Target, a GAF and ANTAR domain-containing protein from Nocardia: MSKEYIVLEQLVRPLSQITADLVRDAAPVNTLPRINELCTRLLSGDAAAIVVRDPHGIERVLPMTDDRPDLIRLLETYAGNGPWTASTASLDVVEVDRIDDERWPELGRDLAATGCRWVCAAPMVLGTEAVGSLVLFSEQDLALDPAQRTVVQTLADLVTLSLCQESDRARAELLALRALSTFDDRVRYEHAVGMVAGRLGIDAGRAATLLRAHADARDLSVAAISREVTSGTFDWSELDRPA

Starting design, a 71-residue minibinder: SARELLERFFEKIVEETEEAAEEAEEAGDGAGRVSAESLLAFLQSDGFAALLDLMLEVAEEEEEEEEEEEE

Predicted complex (target, then binder):
Amino acid sequence: MSKEYIVLEQLVRPLSQITADLVRDAAPVNTLPRINELCTRLLSGDAAAIVVRDPHGIERVLPMTDDRPDLIRLLETYAGNGPWTASTASLDVVEVDRIDDERWPELGRDLAATGCRWVCAAPMVLGTEAVGSLVLFSEQDLALDPAQRTVVQTLADLVTLSLCQESDRARAELLALRALSTFDDRVRYEHAVGMVAGRLGIDAGRAATLLRAHADARDLSVAAISREVTSGTFDWSELDRPA
Amino acid sequence: SARELLERFFEKIVEETEEAAEEAEEAGDGAGRVSAESLLAFLQSDGFAALLDLMLEVAEEEEEEEEEEEE
């Protein structure tokens, strides 16, 4: 029996167990540690973690057996403003491979204090939004090639499948997680309505009607138009026209 | 070959996934699970194929490292 066959079987066995458990088991408690173990073996990592957004939009580290307390503290220190936050915002893999990354000027020092030299985060994408991220740490200098970036994203997709089961209860939990995104969109919508009302000198009800009519005319969601208004990319001349 | 072996493992994963889905349906306990259709589609994705290719690379590298240590 070749060593290559033995190693392949050792890699495939946890993957086979994960896929069978996803179909058979409504509670994927055992699948997440297997996914993390597979991630570290395939990508030369030393530790992996899963960061989820709770119903209030706060990033929280999903507790696992064998968590490293120093890495948990690092993840919490950068909650809301770290590589895992940037990954969920961009819907892309974010990699930090040098101590002087300008995006996070203190992260390299904080990471080095854990013994790690490298970190990446891959978004857990559900539909058009991220519900969390898979984070991988290494004590070695790494640089992912395109195939490895595809694999880390695929493992994050597998985590997403494990957390977002297809059932009435699992769907309700997914909708609860998405409610945070809906609350953010709702806040942006209310802010956008206020900005339109202020700019045009009209009441909020009329501003809301104009904003919705404009979204319909452009075949866009109200959330998309609201993001344009609040981010400063909105063409105000389209609302200044006489009724 | 290693690729043929991996293809057998992939077929085995698909079969076990299908069997698990049938067992769940026969038991009347299908609520709360990832649908077999969705999971099988994921298994056929380009991302999953890249995952399997990386497994081959890792298995080859680990075999080479052990041969070097034995010398």
């Amino acid at each position: 029996m070749s060593k290559e066959y033995i190693v392949l079987e050792q890699l495939v066995r946890p993957l086979s167990q994960i896929t069978a458990d996803l179909v058979r088991d409504a509670a994927p408690v055992n699948t997440l540690p297997r996914i993390n173990e597979l991630c570290t073996r395939l990508l030369s990592g030393d530790a992996a973690a899963i960061v989820v957004r709770d119903p209030h939009g706060i990033e929280r580290v999903l507790p696992m057996t064998d968590d490293r307390p120093d890495l948990i503290r690092l993840l919490e220190t950068y909650a809301g403003n770290g590589p895992w936050t940037a990954s969920t915002a961009s819907l892309d893999v974010v990699e930090v491979d040098r101590i002087d990354d300008e995006r996070w000027p203190e992260l390299g020092r904080d990471l080095a204090a854990t013994g790690c030299r490298w970190v990446c985060a891959a978004p857990m994408v559900l539909g058009t939004e991220a519900v969390g991220s898979l984070v991988l740490f290494s004590e070695q200098d790494l640089a992912l090639d395109p195939a490895q970036r595809t694999v880390v994203q695929t493992l994050a997709d597998l985590v997403t499948l494990s957390l977002c089961q297809e059932s009435d209860r699992a769907r309700a939990e997914l909708l609860a997680l998405r409610a945070l995104s809906t609350f953010d969109d709702r806040v942006r919508y209310e802010h956008a309505v206020g900005m339109v009302a202020g700019r045009l000198g009209i009441d909020a009800g009329r501003a809301a009607t104009l904003l919705r009519a404009h979204a319909d005319a452009r075949d866009l969601s109200v959330a998309a138009i609201s993001r344009e208004v609040t981010s400063g990319t909105f063409d105000w001349s389209e609302l200044d026209r006489p009724a | 070959s290693a690729r043929e072996l991996l293809e057998r493992f992939f077929e085995k994963i698909v079969e076990e996934t299908e069997e698990a889905a049938e067992e769940a349906e026969e038991a009347g306990d299908g609520a709360g699970r990832v649908s077999a259709e969705s999971l099988l589609a994921f298994l056929q994705s380009d991302g999953f194929a890249a995952l399997l290719d990386l497994m081959l690379e890792v298995a080859e590298e680990e075999e080479e490292e052990e041969e070097e240590e034995e010398e």

The site is a largely helical, nonpolar surface that includes target Leu8, Leu11, Leu15, Leu22, Leu42 and Leu158, with charged Lys3, Glu4 and Arg41 at one end. Binder helix 1 runs along the target from Glu4 to Val23, helix 2 covers target Leu22 and Leu161, and helix 3 stretches from target Thr154 to the charged end. All structures and binding effects described here are computed and have not been measured experimentally.

Step 1 makes R33I in helix 2 of the starting design, the initial lead, where Arg33 hydrogen-bonds to the backbone of target Val23. The substitution is predicted to be essentially neutral for binding and is not kept. Ile33 only grazes target Asp25 and Gln165, which suggests that the hydrogen bond is dispensable.

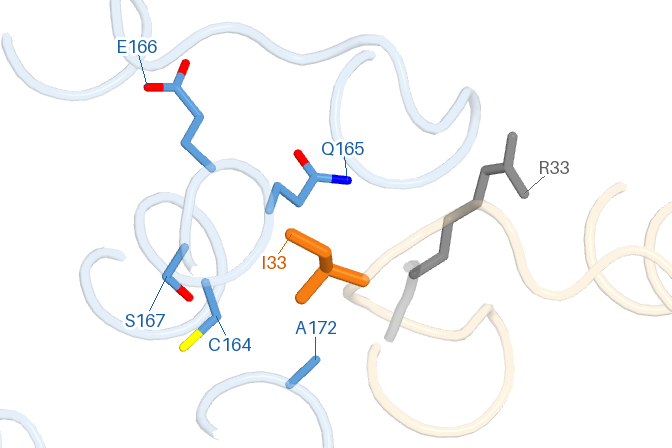
R33I, with the old binder laid onto the new pose, showing the old side chain in gray, the new one in orange and target residues, including Gln165 and Glu166, in blue. Dashes in these pictures mark polar contacts in a single prediction; the text goes by what most predictions agree on, which may be fewer bonds.

Step 2, R33M/L51Y, replaces the same arginine together with Leu51 of helix 3, which rests against target Leu15 and Leu155. In the model, this variant seems to bind far less strongly than the current lead. No reliable pose emerges. Tyrosine may be too large and polar for this leucine-lined spot, although its effect is not isolated.

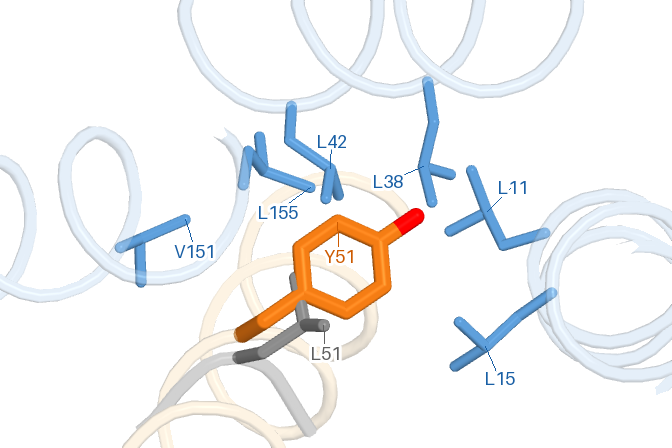
L51Y laid onto the earlier design's pose, among target Leu15, Leu42 and Leu155.

Step 3 introduces A59R in helix 3, where Ala59 sits against target Val7 and Leu8. The variant's computed affinity is far lower than that of the current lead. Its placement on the target is uncertain, but a long, charged side chain plausibly fits poorly where a methyl group meets nonpolar residues.

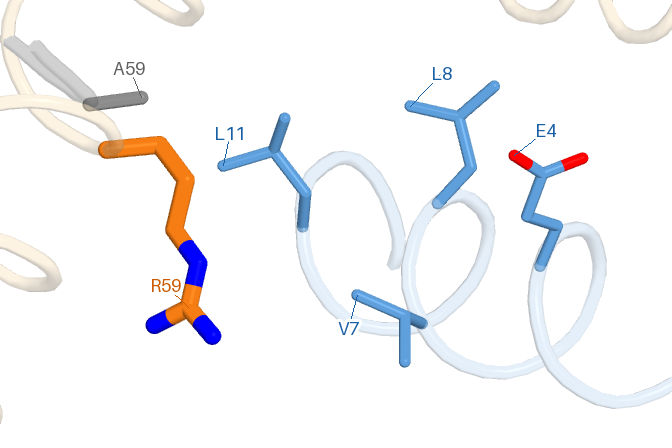
A59R beside target Glu4, Val7, Leu8 and Leu11.

Step 4 is T17W/G32Q. Thr17 in helix 1 lightly touches target Val23, and Gly32 in helix 2 skims target Asp25, Gln165 and Ser167. The prediction is a worse binder. Trp17 packs against target Val23 and Gln32 brushes target Gln165 and Arg171, but the binder shifts, giving up contacts with target Glu4, Tyr5 and Leu22. The added bulk may cost more elsewhere than it earns locally.

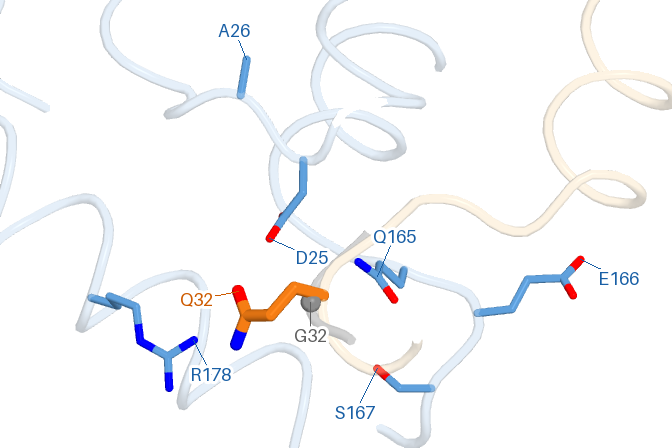
G32Q near target Asp25, Gln165 and Ser167.

Step 5, A59M, returns to the alanine facing target Val7 and Leu8. By the calculation, this is a large loss for binding. Met59 retains only target Val7, and binder Glu62 loses its own contact with that valine, so the longer side chain probably disturbs a close fit despite being nonpolar.

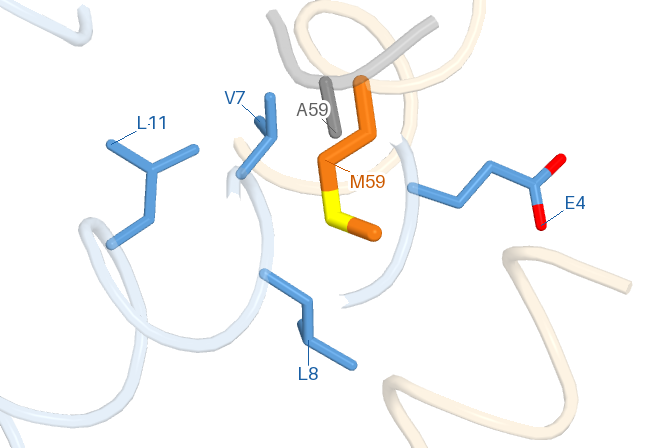
A59M with target Glu4, Val7, Leu8 and Leu11.

Step 6 makes S35H/V58W. Ser35 in helix 2 has no stable partner, while Val58 in helix 3 contacts target Leu11 and Leu42. The variant is expected to bind less strongly than the current lead. His35 hydrogen-bonds to the backbone of target Leu22, and Trp58 additionally reaches target Ile6, Gln10 and Arg41. However, the pose moves, and binder Leu5 and Ala59 both leave target Leu8. The large indole may be displacing its neighbors, though His35 could contribute.

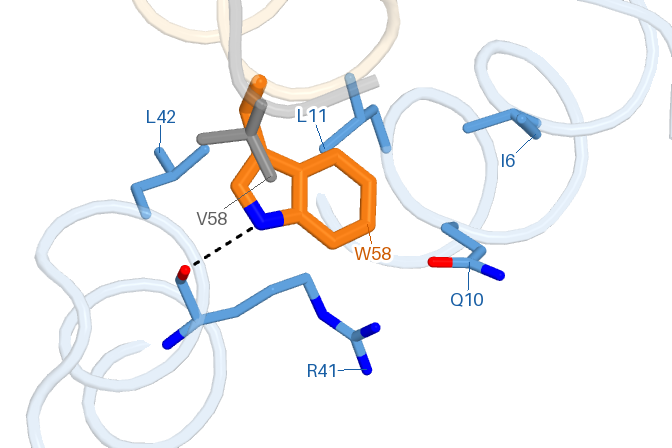
V58W among target Ile6, Gln10, Leu11, Arg41 and Leu42.

Step 7, L5Y/V58I, changes Leu5 of helix 1, which lies against target Tyr5 and Leu8, and the same valine on target Leu11 and Leu42. Predicted affinity is higher, and the variant becomes the current lead. Both new residues keep those partners, binder Tyr5 adds a hydrogen bond to target Glu9, and binder Ser1 and Ala2 gain backbone hydrogen bonds to target Tyr5. Enlargement that preserves local packing appears to help, but the credit cannot be divided between the two substitutions.

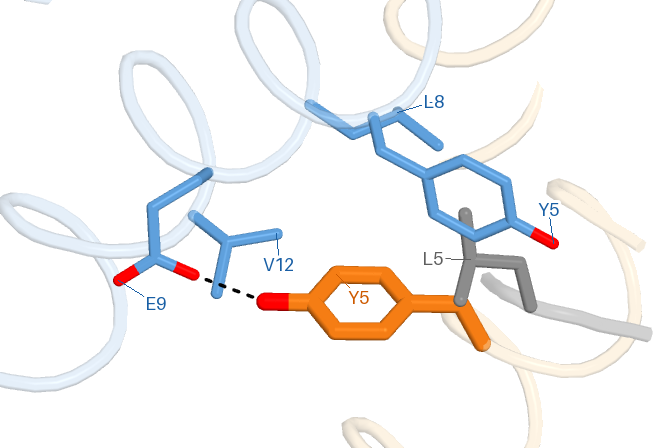
Binder substitution L5Y against target Tyr5, Leu8, Glu9 and Val12.

Step 8 applies A59G to an alanine that now touches target Glu4, Val7 and Leu8. The result is a worse predicted binder. Gly59 makes only glancing contact with target Glu4 and Val7. The methyl group presumably fills useful space, and glycine also tends to destabilize helices.

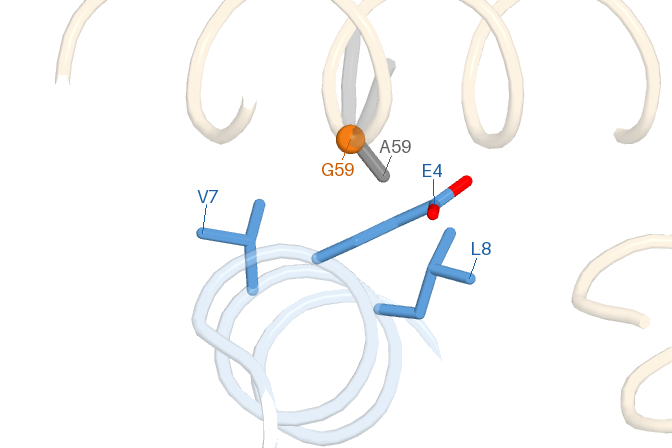
A59G opposite target Glu4, Val7 and Leu8.

Step 9 is G47A/A50G in helix 3. Gly47 forms a backbone hydrogen bond to target Thr154, and Ala50 grazes target Thr150 and Val151. The pair is modelled as a large loss for binding and yields no dependable pose. A methyl at position 47 might obstruct the close backbone approach, or glycine at position 50 might loosen the helix.

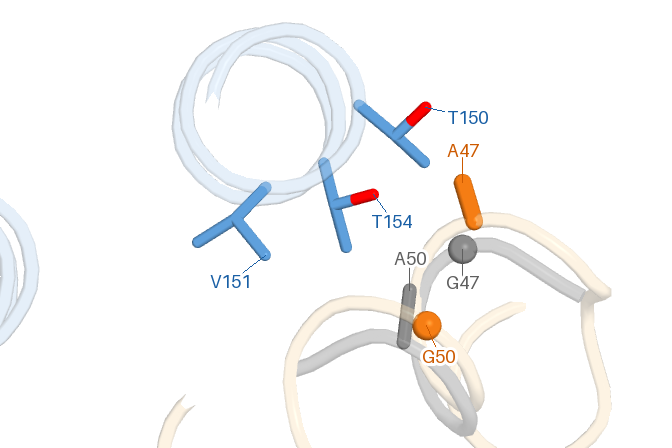
G47A/A50G laid onto the earlier design's pose, by target Thr150, Val151 and Thr154.

Step 10 makes L6Y in helix 1, where Leu6 contacts target Leu8. The variant is predicted to bind much less strongly than the current lead. Tyr6 still meets target Leu8 and also reaches Val12, so the contacts do not explain the decline.

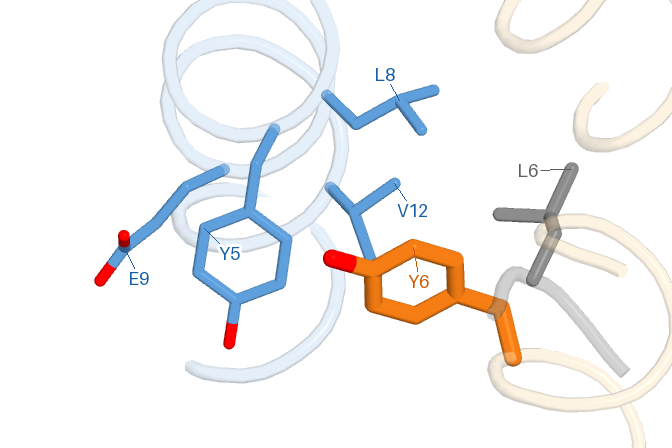
L6Y alongside target Tyr5, Leu8, Glu9 and Val12.

Step 11, L54G/E63D, alters helix 3. Leu54 packs against target Leu42 and Val151, while Glu63 lies against target Glu4 and hydrogen-bonds to its backbone. Computed affinity falls far below that of the current lead. Gly54 scarcely reaches target Leu42. Asp63 touches target Lys3 and Glu4, but lacks the hydrogen bond and holds its negative charge near that of Glu4. Lost nonpolar packing and charge repulsion are both plausible causes.

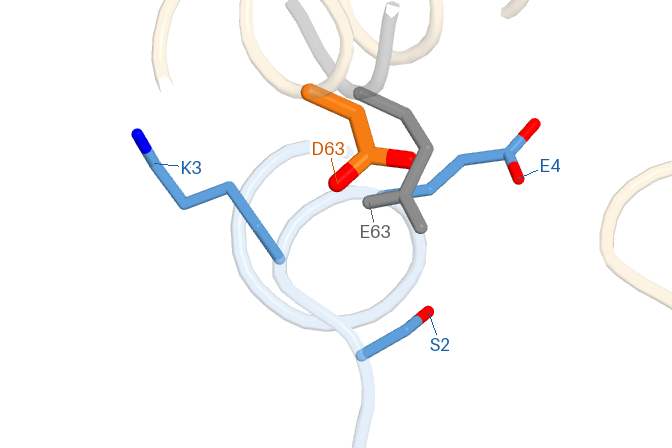
E63D near target Ser2, Lys3 and Glu4.

Step 12 introduces S38N in helix 2, where Ser38 lightly touches target Leu161 and Gln165. The prediction is a better binder, which becomes the current lead. Asn38 only brushes target Leu161, and binder Ala2 loses its hydrogen bond to target Tyr5, leaving the improvement unexplained by the contacts.

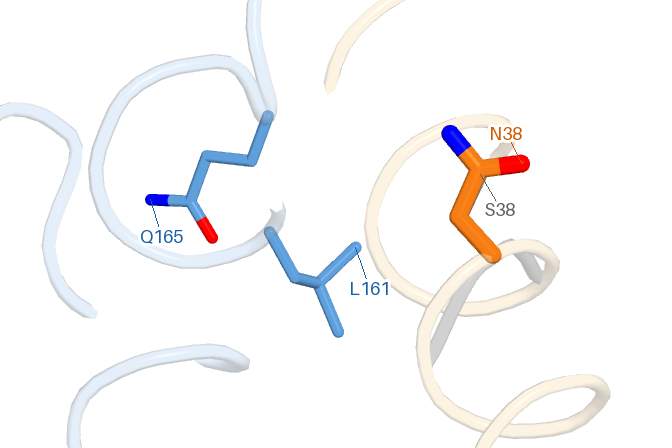
S38N beside target Leu161 and Gln165.

Step 13 is S1Y/N38F. The binder's N-terminal Ser1 has no persistent contact at this stage, and Asn38 grazes target Leu161. The calculation points to a loss for binding. Tyr1 finds no steady partner, whereas Phe38 settles against target Ala172, Leu175 and Ala176. Packing outside the main site apparently does not compensate for replacing the two small polar residues.

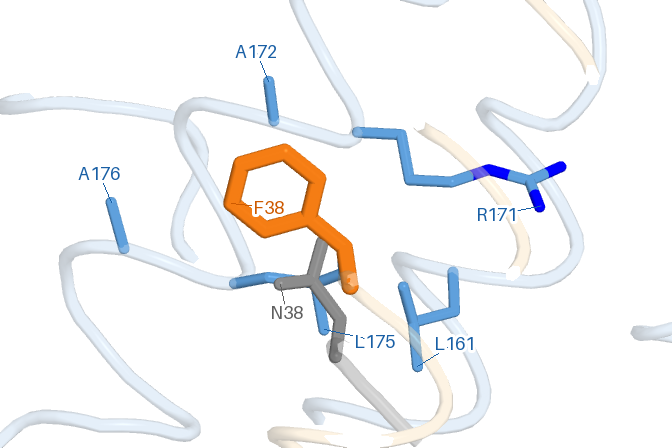
N38F with target Leu161, Ala172, Leu175 and Ala176.

Step 14, L6N/A20I, changes two helix 1 residues, Leu6 on target Leu8 and Ala20 on target Val23. The modelled variant binds far less strongly than the current lead. Both positions keep their partners, so the contacts offer no clear cause. A polar amide may suit target Leu8 poorly, or isoleucine may crowd target Val23.

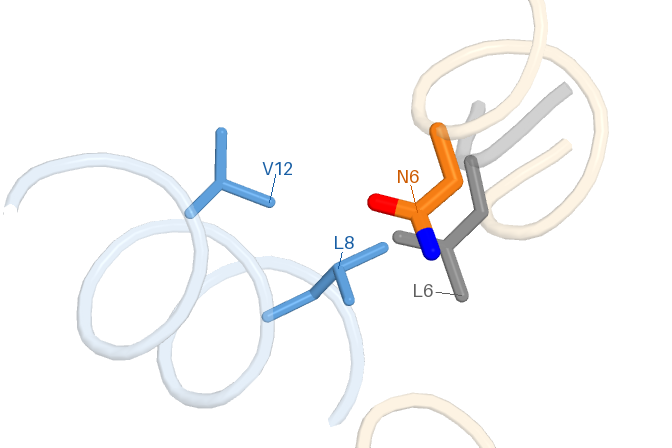
L6N facing target Leu8 and Val12.

Step 15 makes N38F alone, again replacing the asparagine at the edge of target Leu161. Expected affinity is lower than that of the current lead. Phe38 now lies against target Gln165 and Glu166. This substitution is therefore unfavorable even without S1Y, and its changing partners suggest that the ring has no well-defined pocket.

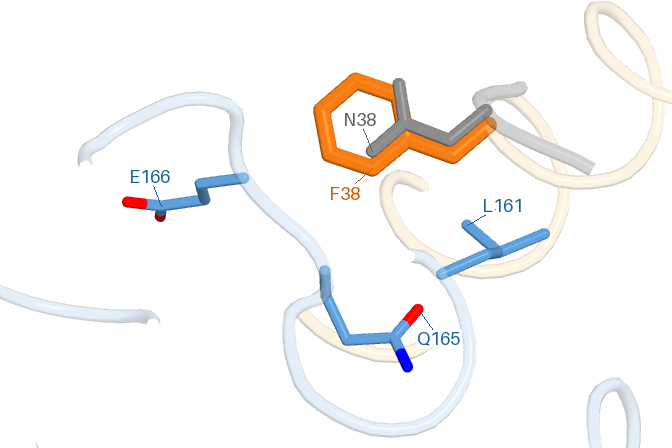
N38F near target Leu161, Gln165 and Glu166.

Step 16, A59Y, replaces the alanine that contacts target Glu4, Val7 and Leu8. The outcome is a worse computed binder. Tyr59 keeps target Val7 and Leu8, but binder Tyr5 and Leu6 both lose that leucine. Alanine seems to fit this space best, although size alone cannot explain why tyrosine costs less than methionine or arginine does in the starting design.

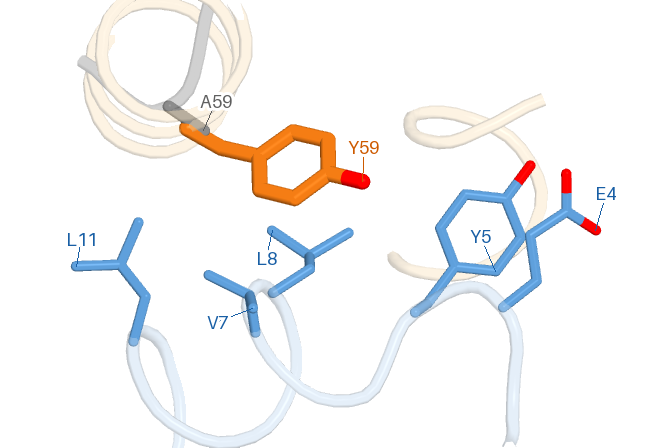
A59Y among target Glu4, Tyr5, Val7, Leu8 and Leu11.

Step 17 is L43A/E66S. Leu43 in helix 2 skims target Thr19, and Glu66 in helix 3 packs and forms a salt bridge with target Lys3. The pair amounts to a large predicted loss for binding. Ala43 has no stable contact, and Ser66 hardly reaches the lysine. The missing salt bridge may matter, or Leu43 may support the binder's own fold.

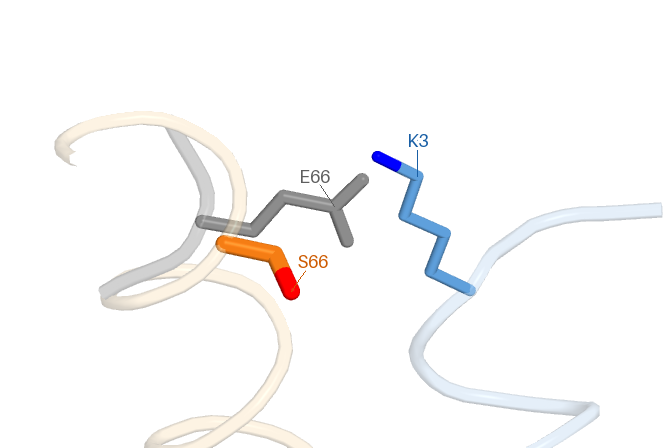
E66S next to target Lys3.

Step 18 makes S35R/E63Q. Ser35 now brushes target Gln165, and Glu63 contacts target Glu4 and hydrogen-bonds to its backbone. The variant is predicted to bind more strongly than the current lead and replaces it. Arg35 forms a salt bridge with target Asp25, hydrogen-bonds to the backbone of target Val23 and rests against target Gln165. Gln63 hydrogen-bonds to the backbones of both target Lys3 and Glu4, although binder Glu66 loses its salt bridge. Better charge matching at either position could account for the gain.

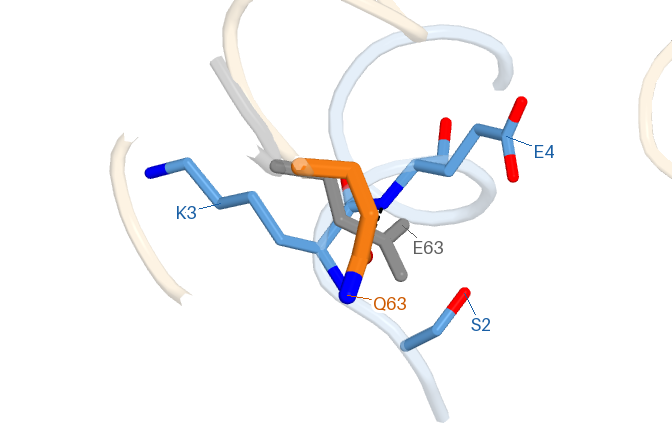
E63Q with target Ser2, Lys3 and Glu4.

The best design overall carries L5Y/S35R/S38N/V58I/E63Q, has a confidently modelled interface and is predicted to bind far better than the starting design. Its sequence is: SAREYLERFFEKIVEETEEAAEEAEEAGDGAGRVRAENLLAFLQSDGFAALLDLMLEIAEEEQEEEEEEEE

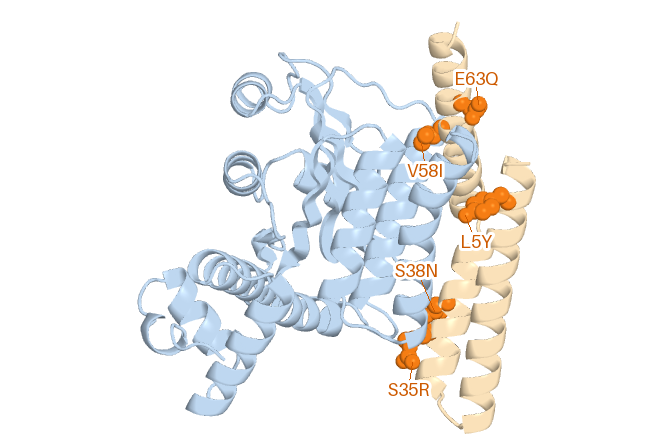
The whole final complex, with the target in pale blue, the binder in pale orange and side chains that differ from the start as orange spheres.

For this target, the predictions favor a closely fitted nonpolar core with polar contacts at its edges. Binder Phe9, Leu39, Phe42, Phe48, Leu51, Leu54 and Met55 form much of that core, though most are not varied here. Position 59 favors alanine against target Val7 and Leu8, position 6 leucine, and position 38 asparagine over serine or phenylalanine. Paired substitutions give less direct support for tyrosine at 5, isoleucine at 58, glycine at 47 beside target Thr154, arginine at 35 near target Asp25, and neutral glutamine at 63 near target Glu4. The predictions argue against bulky residues in the tightly packed face of helix 3, glycine in place of packing side chains, and added contacts that displace the existing pose.